Designing a minibinder against Clostridium phosphate acyltransferase

The target is a phosphate acyltransferase from Clostridium, possibly one domain of it: MDLMKSLWEKAKSDKKKIVLAEGEEERNIEGCSKILKNELAHMILIGNKEKINETAKKLNVSIDRAEIIDPQTSEKVSTNTKEFYELRKHKGVTMEKAEQIVKDPIYFATMMVKMKDADGLVSG

The starting minibinder is: QKFKSKHRFTVIIPPNGSGTKEILRGVVALLIQMREVDEEEEEEEVEEAVEEAEANLEVVEEDDDLITYKLTIN

Folding the sequences together gives this model.
């Protein structure tokens, strides 16, 4: 049993909620499709829903089971902002700055993990 | 194509995320596989990269309850 197969077997036995912070990236959309097809995790893609779905169609892959969250408009922006502010106000971050920061896809995904909306994230 | 850059993945999990590290390693390994050009080399390169990344994981903590891991693929 090689390392890859061992990792996949463990993933299938305990599916986690994993956020891909660059959800609009083609390689991440392709990877997401294969992760879903192989039942390795529950997938969350951060980005614009229409752009993500258009890209998936161009690539001829399915991401129908993925949750897509737009960090600019999500209802989670408010709660992520408040929590980020509380965590960073001792470093001088204001509520207004916190909102700008959490709308960045990587910070949005980070706050989802912090708030326990997801089990982990991958960026890069 | 002719220039392979390092593949760097930032992985964030809570400190007590039971089993999440292993799942994320599997997800990252698949994402690396999606970037390969040759199927035979793809499998061997992915296994080597995952083993090397495990040896080179870096923890970058912030003031949060989160642990950040960086995976570097040569």
């Amino acid at each position: 049993m090689d390392l890859m197969k061992s990792l996949w077997e463990k993933a299938k036995s305990d599916k986690k909620k994993i956020v891909l912070a660059e959800g609009e990236e083609e390689r991440n959309i392709e990877g997401c499709s294969k992760i879903l097809k192989n039942e390795l995790a529950h997938m969350i893609l951060i980005g614009n829903k229409e752009k993500i779905n258009e890209t998936a169609k161009k690539l001829n892959v399915s991401i129908d089971r993925a949750e897509i969250i737009d960090p600019q408009t999500s209802e989670k922006v408010s709660t992520n902002t408040k929590e980020f502010y509380e965590l960073r106000k001792h470093k001088g971050v204001t509520m207004e700055k916190a909102e700008q920061i959490v709308k960045d896809p990587i910070y949005f995904a980070t706050m989802m993990v912090k708030m326990k909306d997801a089990d982990g994230l991958v960026s890069g | 194509q002719k220039f392979k850059s390092k593949h760097r993945f930032t992985v964030i999990i809570p400190p007590n995320g039971s089993g999440t590290k292993e799942i994320l390693r599997g997800v990252v390994a698949l994402l690396i596989q999606m970037r390969e050009v040759d199927e035979e080399e793809e499998e061997e390169e992915v296994e080597e990269a995952v083993e090397e990344a495990e040896a080179n994981l870096e923890v970058v903590e912030e003031d949060d309850d989160l642990i950040t891991y960086k995976l570097t693929i040569n």

Every structure here comes from a model, and every effect on binding is predicted from those structures rather than measured.

1. Binding-wise, the R35Q/E47A mutant is predicted to be essentially unchanged. The starting binder has no reliable placement on the target, so we have no old contacts to compare. In the mutant, loop residue Gln35 rests against target Arg27, while Ala47, in the binder's second helix, just grazes target Leu3. We keep the starting design.

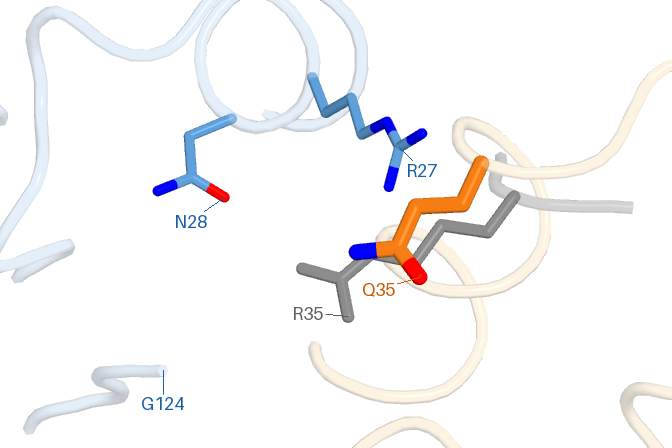
The R35Q swap, with the old side chain in gray, the new one in orange, and target Arg27, Asn28 and Gly124 in blue. Each close-up shows one of several predicted models, with close polar atoms joined by dashes; the text goes by what most predictions agree on, which may be fewer bonds.

2. Introducing F9S/A29V/L30Y/E62Y is expected to lower binding to the target. The binder loses an aromatic ring from its first strand, gains bulk in its first helix and trades an acid for a ring in its second strand. Neither version docks convincingly, so contacts cannot explain the decline. We drop these swaps.

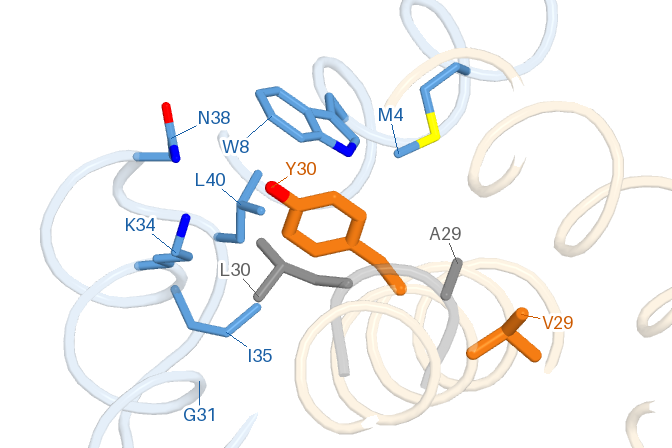
L30Y and A29V, shown with target residues including Met4, Trp8, Ile35 and Leu40.

3. Flagging F9G/T10N/R25H/L66F: in the model, probably looser than the running best. Again there is no trustworthy placement. Glycine and asparagine are poor strand formers, so the binder's first strand may suffer, but the first helix and third strand change too. The starting design stays.

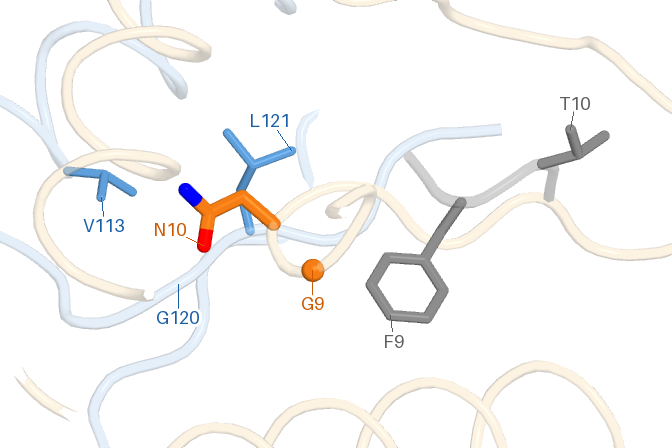
T10N and F9G with target Val113, Gly120 and Leu121, the old binder overlaid on the new pose.

4. The I23F/L66Y change seems to hurt predicted binding. Aromatic rings replace branched side chains in the binder's first helix and third strand. With the docking still uncertain, we cannot tell whether either ring is at fault, and we keep neither.

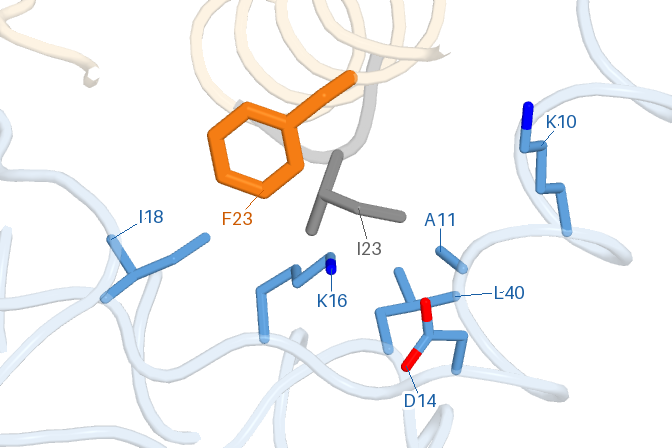
I23F, shown with target residues including Ala11, Lys16 and Ile18.

5. As a result of T20I/Q33E/V46S/E47L, predicted affinity toward the target is neither gained nor lost. Each of the two binder helices gets one greasier and one more polar side chain. No dependable binding mode emerges, and we stay with the starting design.

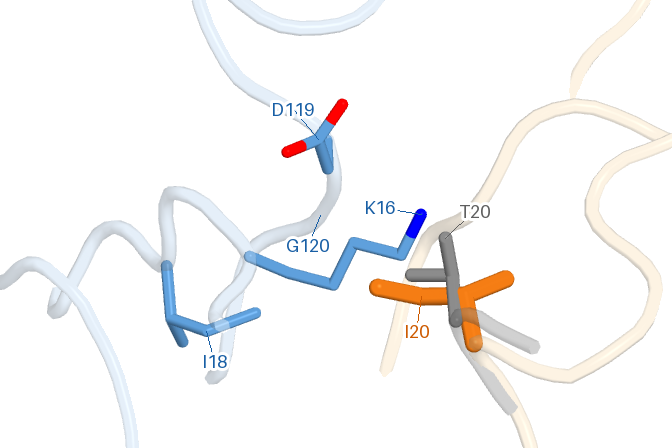
T20I, shown with target Lys16, Ile18, Asp119 and Gly120.

6. Let's talk about H7Y/I23L/A29Y. It helps modelled binding to the target, and we now have an interface to read. In the binder's first helix, Leu23 lies against target Trp8, Lys16 and Ile18, and Tyr29 reaches target Met4. Tyr7, on the binder's first strand, finds no lasting partner. Covering nonpolar target surface with that helix plausibly drives the gain, though no swap is tested alone. This mutant becomes the running best.

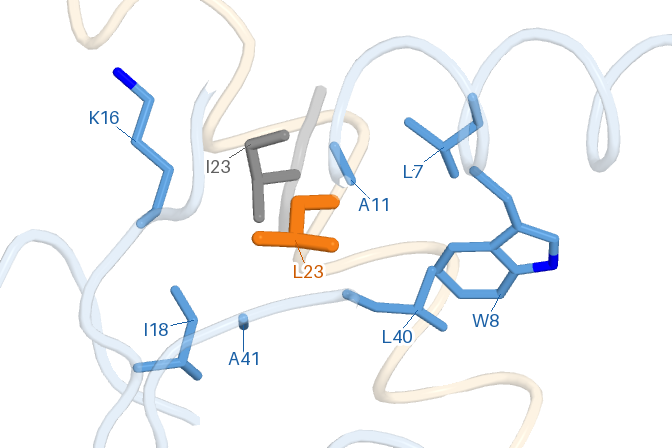
I23L, shown with target residues including Trp8, Lys16 and Ile18.

7. Binding-wise, the L30I/E36T mutant is computed to be about the same. Binder Leu30 touches target Trp8 and Ile35; isoleucine keeps Ile35 and exchanges Trp8 for target Gly31 and Lys34. Binder loop position 36 stays unengaged. Binder Gln33 gains a hydrogen bond to target Lys34, and binder Met34 meets target Gly31, but the rearrangement brings no net benefit, and we leave it behind.

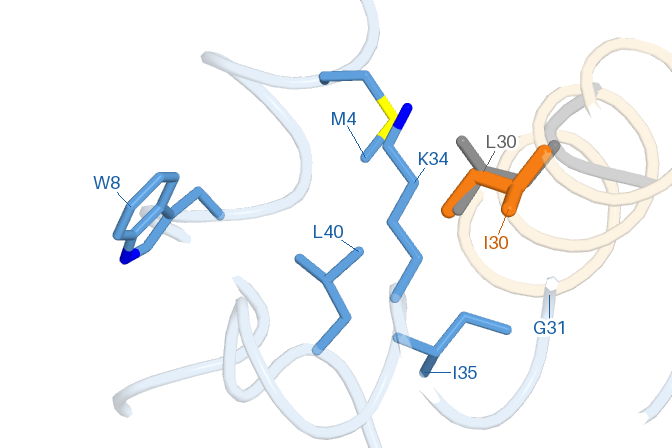
L30I, shown with target residues including Trp8, Gly31, Lys34 and Ile35.

8. Introducing F9W/G26L/Y29F/L30I is predicted to raise binding, and the binder shifts its position. Its Trp9 adds target Val122 to the existing Gly124 contact. Binder Leu26 leans on target Ala11 and Lys16, where glycine offers hardly any contact. Binder Phe29 extends from target Met4 to Leu7, Trp8 and Ala11, a nonpolar patch that should suit a plain ring. Binder Ile30 keeps only target Ile35.

Elsewhere, binder Tyr7, Thr10 and Pro14 pick up target Arg27, Ser123 and Val113 respectively, while contacts with target Ile18 and Thr110 fall away. We cannot divide the credit, and all four swaps go forward.

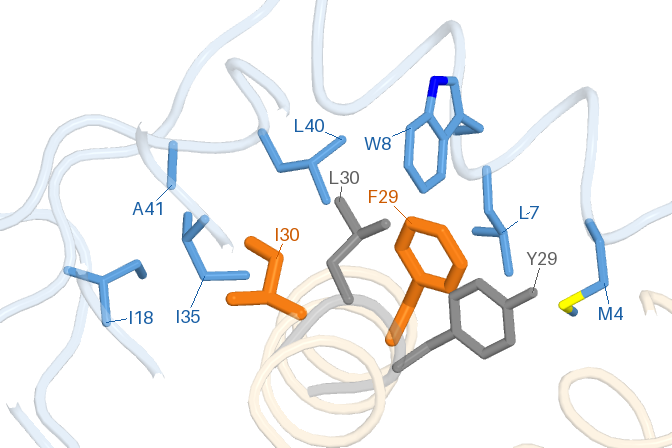
Y29F and L30I with target residues including Met4, Leu7, Trp8 and Ile35, the old binder overlaid on the new pose.

9. Flagging T10A/F29Y: by prediction, probably far looser than the running best. Beforehand, binder Thr10 pairs backbone to backbone with target Ser123, and binder Phe29 covers the patch around target Trp8. Afterwards, the binder cannot be placed reliably. Alanine may weaken the pairing strand, or the tyrosine hydroxyl, acceptable in the earlier pose, may fit this one badly. We discard both.

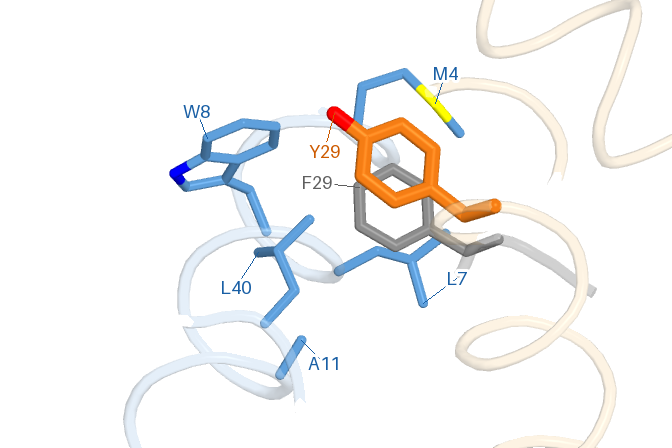
F29Y with target Met4, Leu7, Trp8, Ala11 and Leu40, the mutant overlaid on the earlier design's pose.

10. The R25Q/L26F/L31I/E47K change seems to do nothing much to computed binding. Binder Phe26 adds target Ile18 to Ala11 and Lys16, and binder Ile31 holds target Val122 as leucine does. Meanwhile binder Gln25 keeps target Leu7 but loses Leu3, and binder Lys47 keeps target Leu3 but loses Met4. These and other gains and losses may simply cancel. The running best stands.

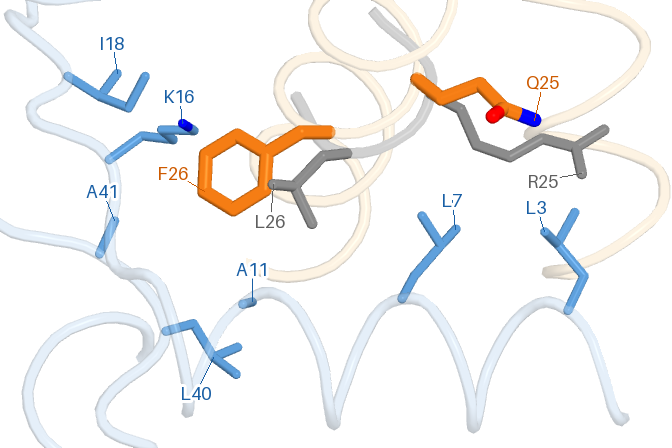
L26F and R25Q, shown with target residues including Leu7, Ala11, Lys16 and Ile18.

11. As a result of L26I/V27I/Q33E, predicted affinity is gained. All three sit in the binder's first helix. Ile27, one carbon larger than valine, turns a glancing touch on target Ile18 into real packing. Binder Ile26 now only skims target Ala11 and Lys16, and binder Glu33 retains target Leu40 but not Trp8. Binder Trp9 also gains target Ser123. Better filling beside target Ile18 is a reasonable explanation, though unproven. We carry all three forward.

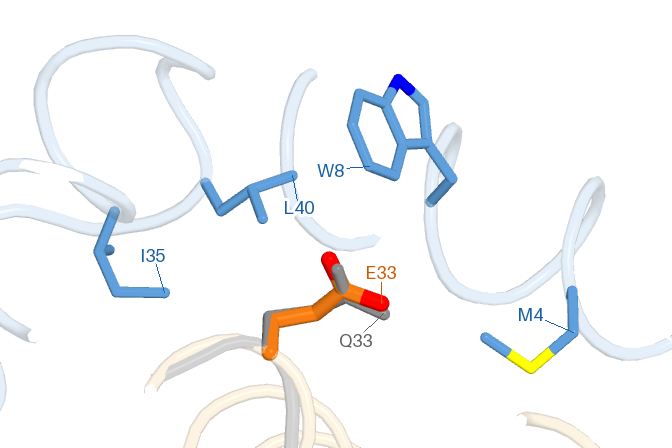
Q33E, shown with target Met4, Trp8, Ile35 and Leu40.

12. Let's talk about T10A/I12W/M34L/V46D. It badly hurts predicted binding, and the docking becomes uncertain. In the running best, Thr10 and Ile12 make backbone hydrogen bonds with target Ser123 and Leu121, as neighboring strands do in a sheet. Binder Met34 nestles among target Leu20, Gly31 and Ile35, and binder Val46 touches target Met4. Any of these could be disturbed. T10A has now appeared in two collapses, though never alone. Nothing is kept.

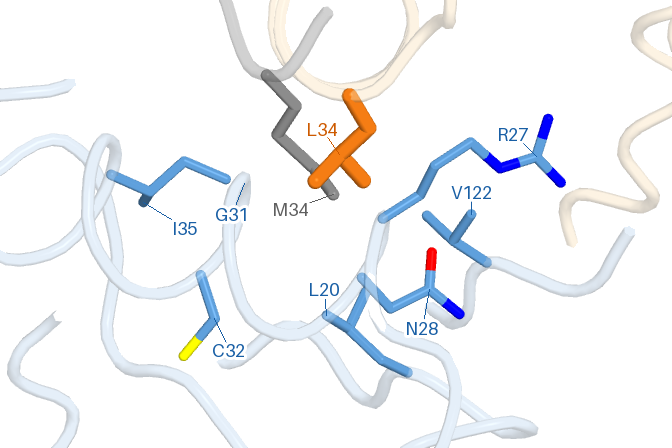
M34L, shown with target residues including Leu20, Gly31 and Ile35.

13. Binding-wise, the L31R/V46I/D64E mutant is predicted to be severely impaired. Binder Arg31 still meets target Val122, but brings a charge to a nonpolar contact, which is probably costly. Binder position 46 keeps target Met4. In a binder loop, Glu64 loses the aspartate's salt bridge to target Arg88 and its backbone hydrogen bond to target Lys114. Binder Trp9 also lets go of target Val122 and Ser123. New contacts elsewhere do not compensate, and the running best stays.

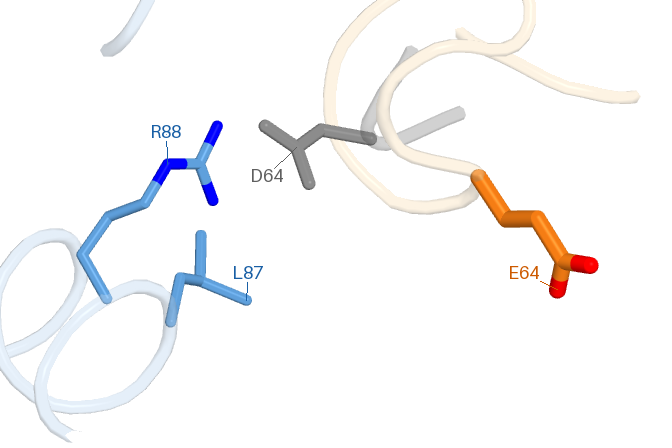
D64E, shown with target Leu87 and Arg88.

14. Introducing I12L/R35I is expected to lower binding sharply. Binder Leu12 preserves the packing and backbone pairing with target Leu121 and even adds target Val113. Binder Ile35 loses the arginine's backbone hydrogen bond to target Lys34, although binder Glu36 picks one up. These contacts do not explain so large a drop. Leucine's weaker preference for strands could contribute, as could an altered loop. We retain Ile12 and Arg35 in the binder.

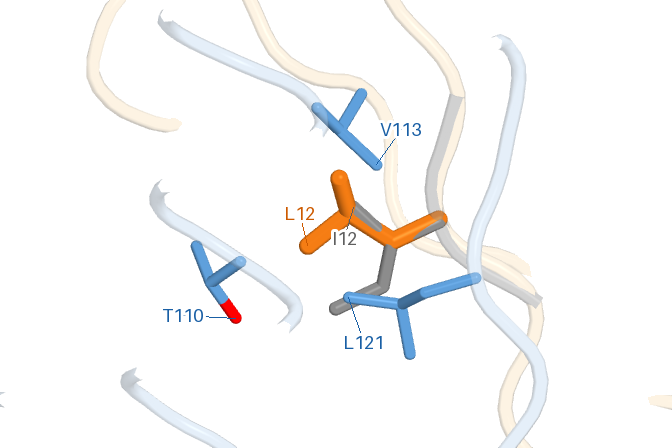
I12L, shown with target Thr110, Val113 and Leu121.

15. Flagging F3S/P15N: in the model, probably tighter than the running best. Neither binder loop position holds a steady contact before or after, so the interface offers no direct explanation. Binder Asp63 and Asp64 actually lose their salt bridges to target Arg88, and Asp64 its hydrogen bond to target Lys114. Those links thus look dispensable, which shifts suspicion in mutant 13 toward L31R. Both new swaps go forward.

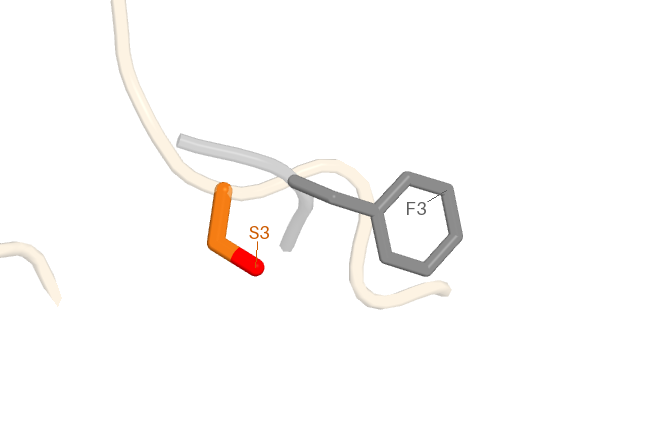
F3S, with the old binder overlaid on the new pose and no target residue near enough to draw.

16. The T10Y/L57A change seems to help predicted binding. Binder Tyr10 keeps the backbone hydrogen bond to target Ser123 but gives up threonine's packing there. Binder loop position 57 has no stable contact either way, so contacts leave the gain unexplained. Tyrosine and threonine both favor strands more than alanine does, which fits a structural role for position 10. We adopt both swaps.

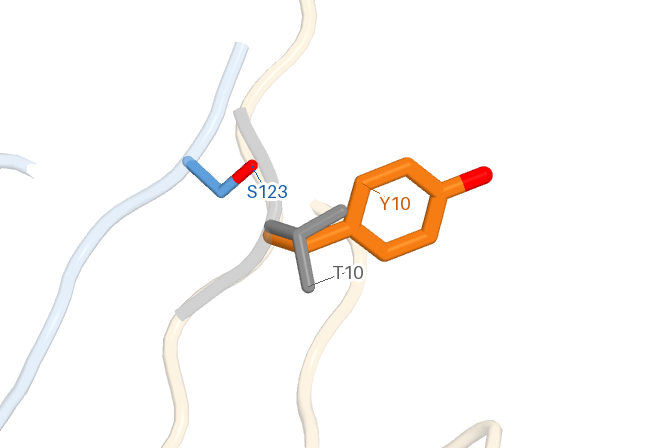
T10Y, shown with target Ser123.

17. As a result of Y10T/I26L, a great deal of predicted affinity is lost. Binder Thr10 still pairs with target Ser123, but the pose moves, and binder Leu26 presses on target Leu7 and Trp8 in place of isoleucine's light touch. Binder Arg25 and Phe29 lose target Leu7, and binder Tyr7 loses target Arg27, while new contacts form with target Leu7, Ile18 and Thr110. Both restored residues belong to an earlier running best, so their effect apparently depends on the surrounding sequence. We keep neither.

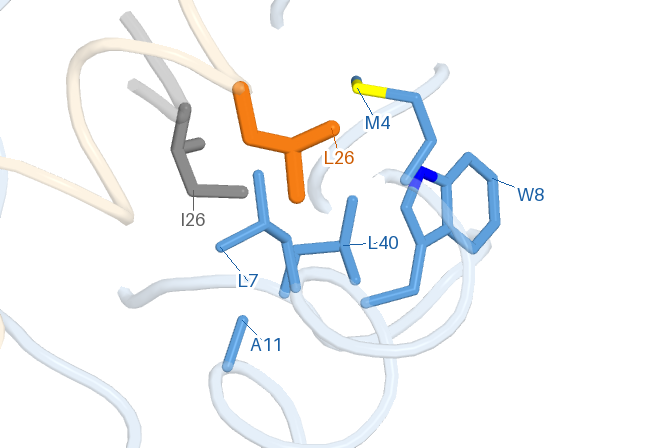
I26L with target Met4, Leu7, Trp8, Ala11 and Leu40, the old binder overlaid on the new pose.

The overall best is mutant 16, which has a confidently modelled interface and is predicted to bind far better than the start: QKSKSKYRWYVIIPNNGSGTKELLRIIVFILIEMREVDEEEEEEEVEEAVEEAEANAEVVEEDDDLITYKLTIN

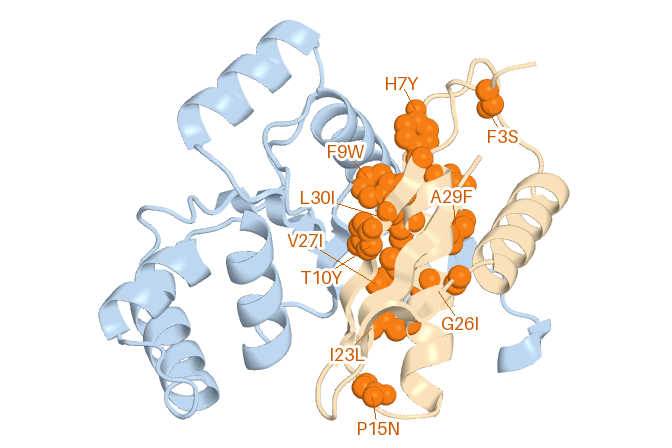
The whole final complex, with the target in pale blue, the binder in pale orange and side chains that differ from the start as orange spheres.

So what does this target want? The predictions favor a binder strand that pairs with the target's backbone at Leu121 and Ser123, using good strand formers such as the binder's Tyr10 and Ile12. Alongside them, aromatic binder residues add contact: Trp9 covers target Val122 through Gly124, and Tyr7 hydrogen bonds to target Arg27.

They also favor a largely nonpolar face on the binder's first helix. Its Phe29 sits among target Leu7, Trp8, Ala11 and Leu40. Its branched Leu23, Ile27, Ile30 and Leu31 meet target Lys16, Ile18, Ile35 and Val122 respectively, and its flexible Met34 lies against target Leu20, Gly31 and Ile35. In the loops, binder Arg35 makes a backbone hydrogen bond to target Lys34, and binder Asp65 forms a salt bridge with target Lys114.

Because the swaps come in groups, the warnings are tentative. In this binding mode, the predictions argue against alanine at binder position 10, tyrosine at 29 and a charge at 31, and against the pairs I12L/R35I and Y10T/I26L. Extra contacts alone do not reliably improve predicted binding.